The target was a glyoxalase from Pseudomonadota.

Target sequence: MSQIQPVPEGYTGAIPYLTIKNAADAIEFYQKAFGAELVLRMDMPSGAVMHAEMRVGSALFMLSEQSDDWGTKSPQMLNGTPVSIMIYVPDVDALVEQAVTAGATLSMPVADQFYGDRMGCLQDPFGHNWMFSTHVEDVSEQEMSRRAEELFGQ

Starting minibinder: GKSEAELWEEFARDFEEKWGFSTEEVMAKGVELNKGIPPEKSTEQLERIARRIMERPFRLWVRVNYQ

Modelled complex:
Amino acid sequence: MSQIQPVPEGYTGAIPYLTIKNAADAIEFYQKAFGAELVLRMDMPSGAVMHAEMRVGSALFMLSEQSDDWGTKSPQMLNGTPVSIMIYVPDVDALVEQAVTAGATLSMPVADQFYGDRMGCLQDPFGHNWMFSTHVEDVSEQEMSRRAEELFGQ
Amino acid sequence: GKSEAELWEEFARDFEEKWGFSTEEVMAKGVELNKGIPPEKSTEQLERIARRIMERPFRLWVRVNYQ
């Protein structure tokens, strides 16, 4: 007799659920742009994505087609979204270059931040926002305070 | 009033009439789309997922039709 797992393996933490106009195209985009792997896909016979799950590295996210019947709206319908999804990746330079080549818009160029991360920000063609980082330096709290003072202090 | 099961049956008929396909067709497509994608999913797992996804439109439909 198997035991129920209230939190299924692989479904830990907060999982973003994206509503997307043309979600089938978005799946292909995320595969090309981010190297995302498809985990699960359920479609309406019409071809509209009813539910899909994808993973970038270990970061799981879910998505579905926008739908009046489900009461869900895309960033395009809302003229924006308040959320950015942040993922640490092994090589942010390579990922951002690949994503822009696939059609993402660079909203913040890849650069080293004072706190030891190298980060870039993108908007995807479907209106969702992404932040990708590679941790490149362990910065002590004392050094971080010193750097912050140099950058923002008087 | 009607049981939840009776409401689901009515919703499923209206859904099929509106969209031109049945829940069985959704499941068959789901099995095909997930072939070769790890981890392997049983038909029962896919049915549970489909039911969960349908819960929101079902509740909206109930509100519109049975307020």

All structures were predicted, and each effect on binding was inferred from computed interface scores rather than measured.

## K29N

The first mutation replaced K29, which lay in helix 2 of the binder against target D43. The mutant scored far below the starting design, which remained the reference. It could not be placed on the target with confidence. Asparagine may have lacked the reach and positive charge that suited lysine to an acidic neighbour.

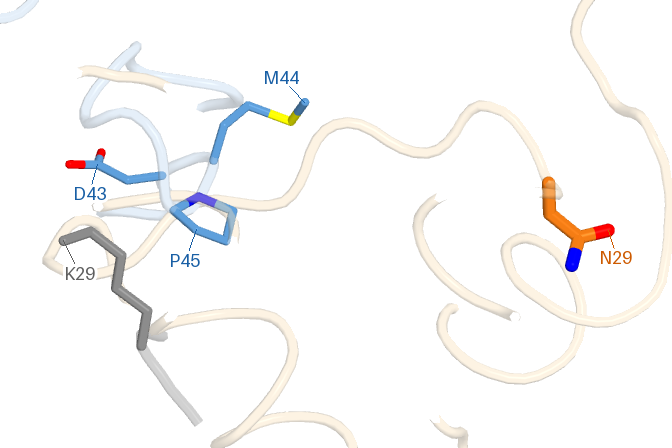
K29N, overlaid on the reference pose, with the old side chain in gray, the new one in orange and target D43, M44 and P45 in blue. In every panel, a dashed line is a polar contact in that particular model; some don't hold up in repeat predictions, and the text doesn't count them.

## E25R

E25, also in helix 2, only grazed target P45. Reversing its charge left the ranking essentially unchanged, and the mutation was not kept. The arginine found no stable partner, and new contacts elsewhere, from binder A50 to target M42 and binder R56 to target Y17, brought no evident net benefit.

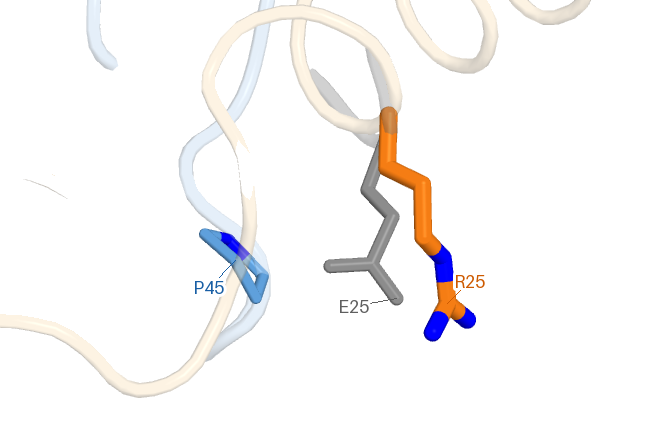
E25R beside target P45.

## K29W

The binder lysine resting on target D43 was next exchanged for tryptophan. This gave a much poorer predicted binder, again without a reliable placement. Since both a small polar residue and a large aromatic one had failed, lysine's charge or flexibility probably mattered more than its bulk.

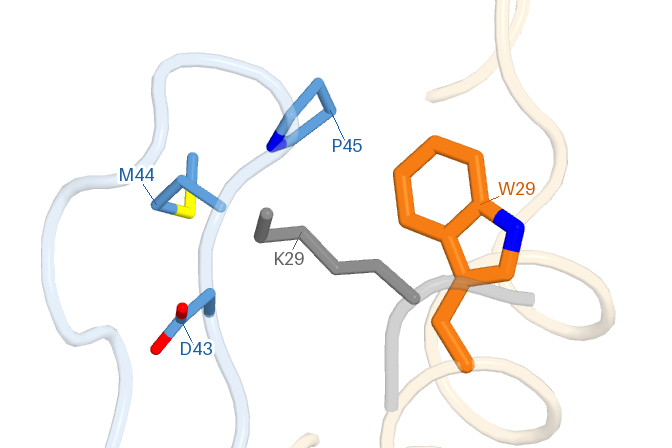
K29W with target D43, M44 and P45.

## E16K

This mutation reversed the charge of a helix 1 residue that made no persistent contact with the target. The modelled interface improved, and the mutant became the reference. K16 likewise stayed clear of the target, but binder F15, W19 and A50 gained packing against target M50, P45 and M42, respectively, while binder K41 lost its hydrogen bond to the backbone of target V39. The benefit was presumably indirect, perhaps arising from a shift in how helix 1 sat.

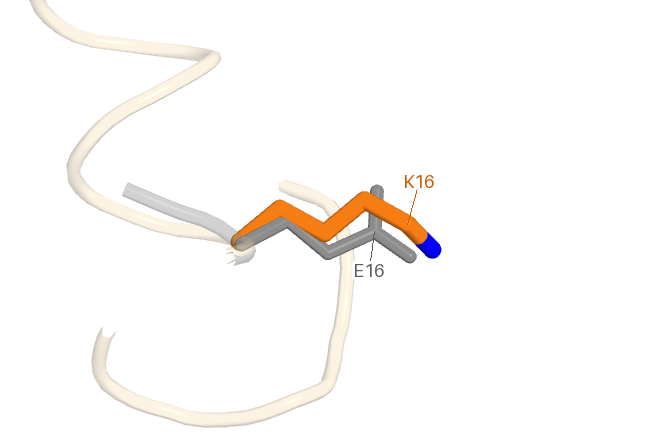
E16K, with no target residue near enough to be drawn.

## W19F

In the reference, W19 of helix 1 lay against target M44 and P45. Phenylalanine scored about level with it and was not adopted. The smaller ring preserved both contacts and also met target W70, suggesting that either aromatic residue could cover this nonpolar patch.

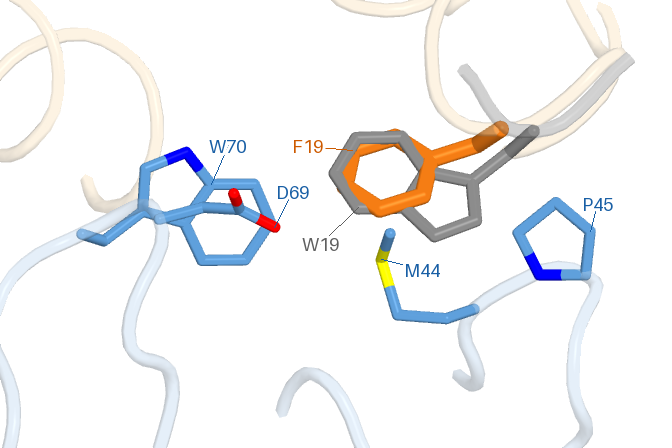
W19F among target M44, P45, D69 and W70.

## I53L

I53 in helix 3, here changed to its isomer leucine, nestled among target L40, M42, M50 and H51. The mutant ranked lower. Leucine retained only M42 and H51, and losses elsewhere included the salt bridge between binder R52 and target E53. With hydrophobicity nearly unchanged, the site appeared to be sensitive to side-chain shape.

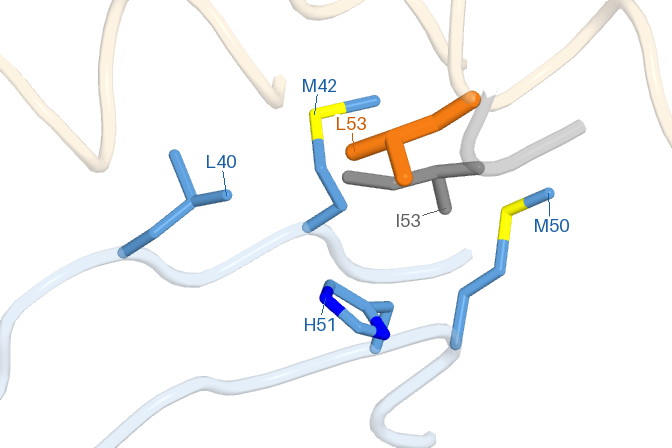
I53L surrounded by target L40, M42, M50 and H51.

## F21E

Glutamate replaced F21, which contacted target P45 from the loop after helix 1. The result was a better predicted binder, and F21E was carried forward with E16K. The glutamate still met P45, which binder F15 now reached as well. That added packing, or a better tolerated polar group in the loop, may have accounted for the gain.

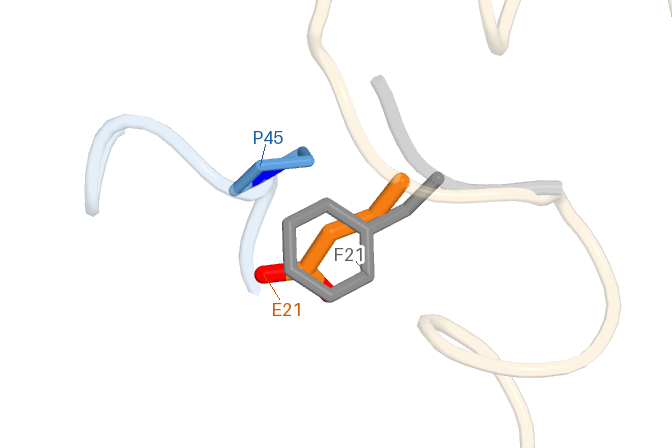
F21E next to target P45.

## P57E

P57 in helix 3 sat against target M50 and W70. Its mutation to glutamate was expected to reduce affinity. The new residue kept M50 but lost W70, as binder F15 also parted from W70 and binder R56 from target Y17. A compact, nonpolar ring probably fitted beside the tryptophan better than a carboxylate did.

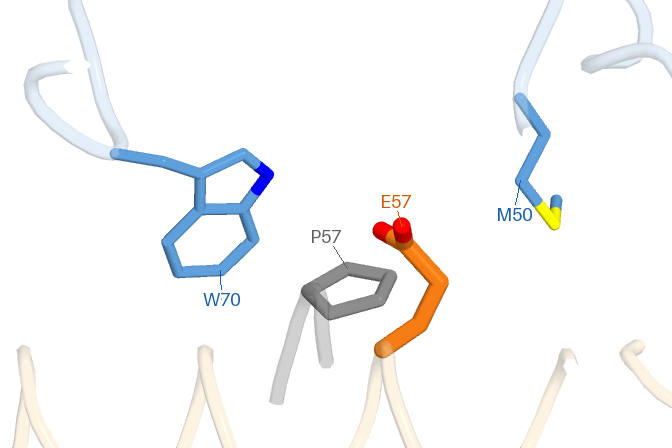
P57E with target M50 and W70.

## P39T

Threonine was introduced at P39, in the loop between helices 2 and 3, where the proline just brushed target V39. The mutant scored below the reference. Contact with V39 stayed marginal, and binder I37 even gained packing on target L40, so the contacts did not explain the decline. Proline may have helped to hold the loop in shape.

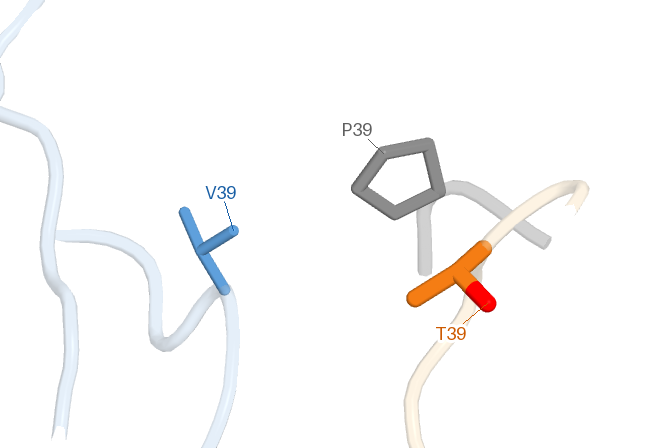
P39T near target V39.

## R56N

R56 extended from helix 3 to lie against target Y17. When it was shortened to asparagine, the modelled interface deteriorated. N56 scarcely reached the tyrosine, and binder F15 and I53 lost contact with target W70 and L40, respectively. Arginine's length and flat, charged tip were probably better suited to the aromatic ring.

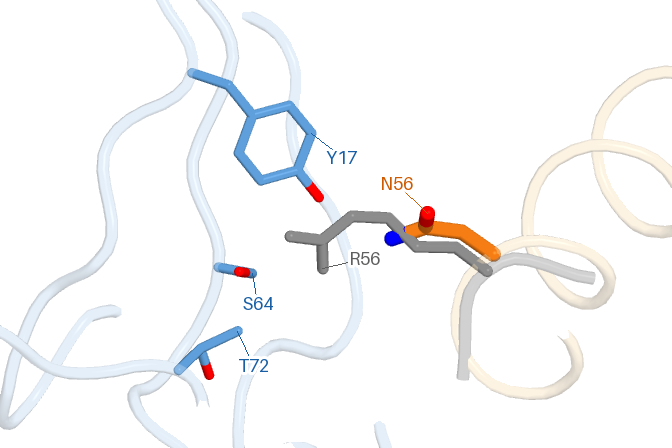
R56N with target Y17, S64 and T72.

## I53F

This mutant put phenylalanine in place of the binder isoleucine enclosed by target L40, M42, M50 and H51. It ranked far lower than the reference. The ring touched target L40, H51 and E53 but neither methionine, while binder F15 lost target M50 and W70, and binder M27 lost target M42. Together with I53L, this suggested a close fit around isoleucine that a bulky ring disturbed more severely.

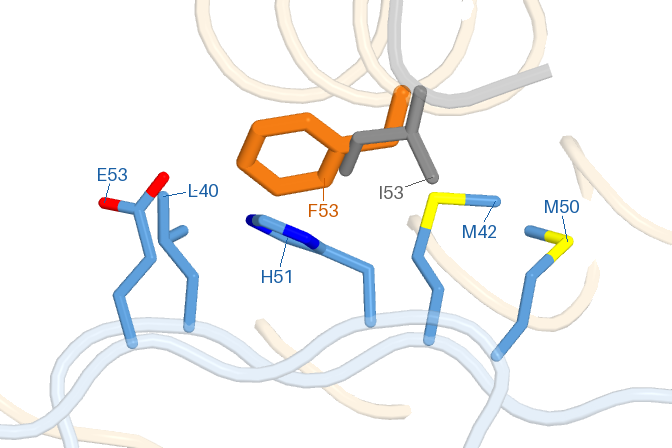
I53F among target L40, M42, M50, H51 and E53.

## E21M

The glutamate now at binder position 21, in contact with target P45, was changed to methionine. Predicted binding was much the same, so glutamate stayed. Methionine also rested on P45, which implied that the earlier gain owed more to removing phenylalanine than to adding a negative charge.

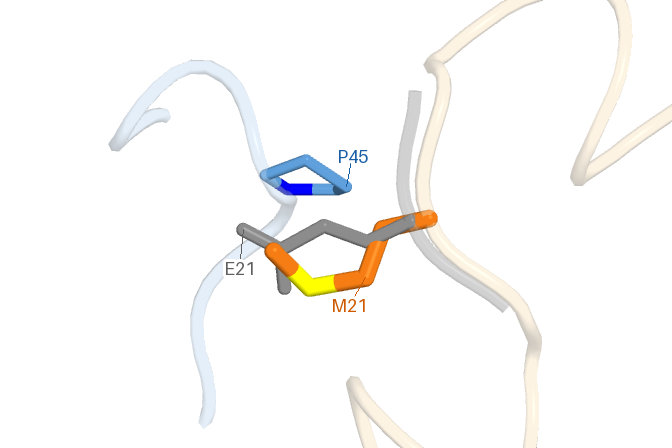
E21M beside target P45.

## P39F

Binder P39, with its glancing loop contact to target V39, was mutated to phenylalanine. The change was expected to reduce affinity sharply, and no dependable binding arrangement emerged. As with threonine, the loss of proline's backbone constraint was a plausible cause, perhaps compounded here by bulk.

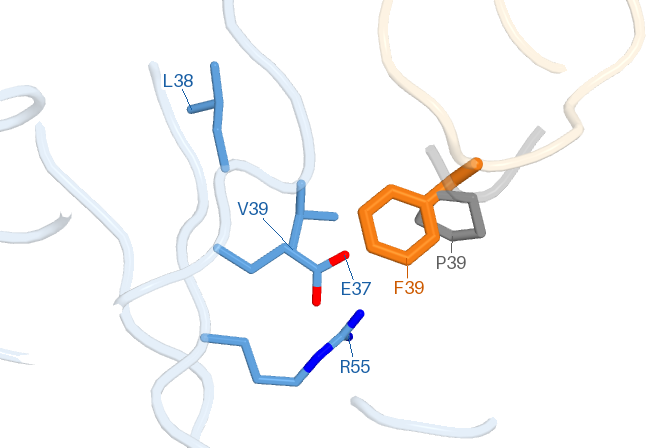
P39F with target E37, L38, V39 and R55.

## L60I

L60 in helix 3 leaned on target W70. Substituting isoleucine made no appreciable difference to the ranking, and leucine was retained. I60 maintained the contact, although binder F15 and I53 lost some packing. This position seemed less particular about branching than binder position 53.

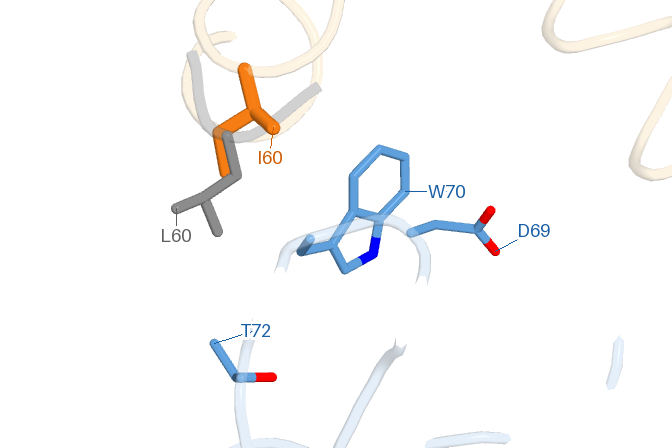
L60I near target D69, W70 and T72.

## P38A

Alanine replaced the binder's loop residue P38, which lightly touched target L38 and V39. The mutant scored above the reference and succeeded it. A38 made only slight contact with target V39 and L40. Elsewhere, binder L60 gained target T72, whereas binder M27 and A50 lost target M42 and binder I53 lost target L40. These mixed changes offered no clear explanation, though a less constrained backbone at this position may have let the helices settle differently.

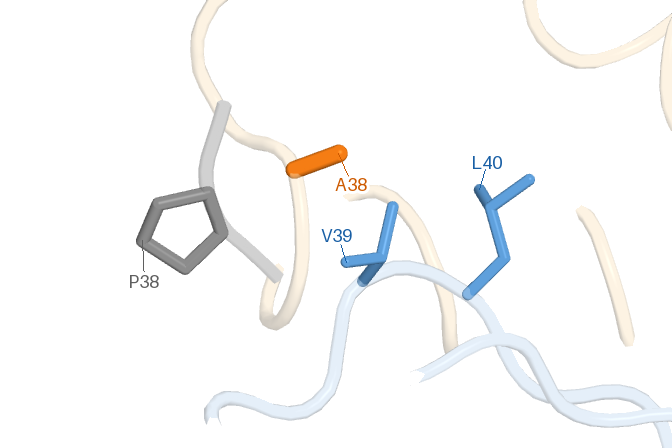
P38A alongside target V39 and L40.

## A50Q

A50 in helix 3, barely within reach of target M42, was enlarged to glutamine. This produced a poorer predicted binder. Both Q50 and binder M27 now packed against M42, but binder I53 lost target M50. The longer, polar side chain may have crowded a hydrophobic region at the expense of a more useful contact.

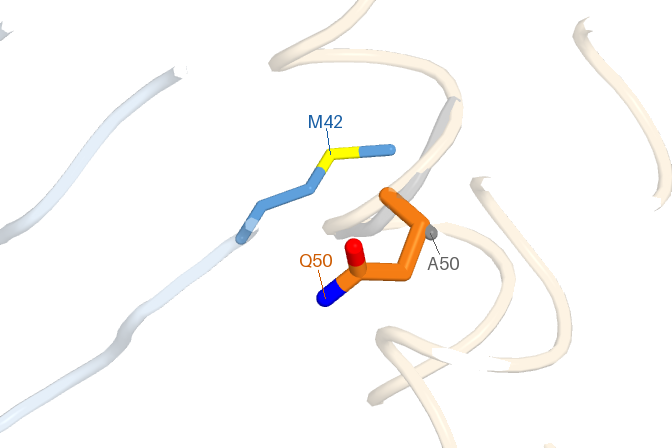
A50Q next to target M42.

## The resulting design

The best design was E16K+F21E+P38A, which ranked far higher than the starting minibinder and had a confidently predicted interface.

Final sequence: GKSEAELWEEFARDFKEKWGESTEEVMAKGVELNKGIAPEKSTEQLERIARRIMERPFRLWVRVNYQ

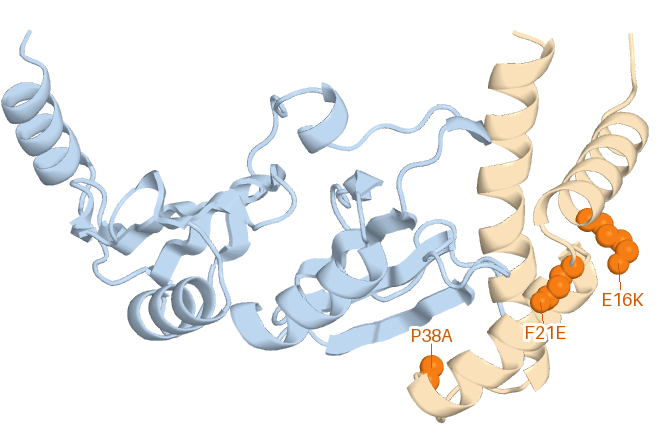
The final complex, with the target in pale blue, the binder in pale orange and the side chains of E16K+F21E+P38A as orange spheres.

The predictions favored a binder that covered the target's nonpolar surface around M42, M44, P45, M50 and W70. Helix 1 did so with aromatic residues, F15 and either tryptophan or phenylalanine at 19. Helix 3 supplied I53, M54, P57, L60, W61 and V64, with isoleucine preferred at 53, proline at 57 and a small alanine at nearby 50, while 60 accepted leucine or isoleucine. Around this core, binder K18 and R52 formed salt bridges with target D69 and E53, and the long binder R56 reached target Y17. Binder L33, N34, I37 and I49 lined the target strand from L38 to R41, with N34 hydrogen-bonded to the backbone of R41.

The predicted gains all came from outside the core, through lysine at binder position 16, glutamate or equally methionine at 21, and alanine at 38. The models disfavored reshaping I53, introducing longer polar side chains at 50 or 57, and shortening R56. They also favored keeping binder K29 and P39, although neither was among the main contacts of the final interface.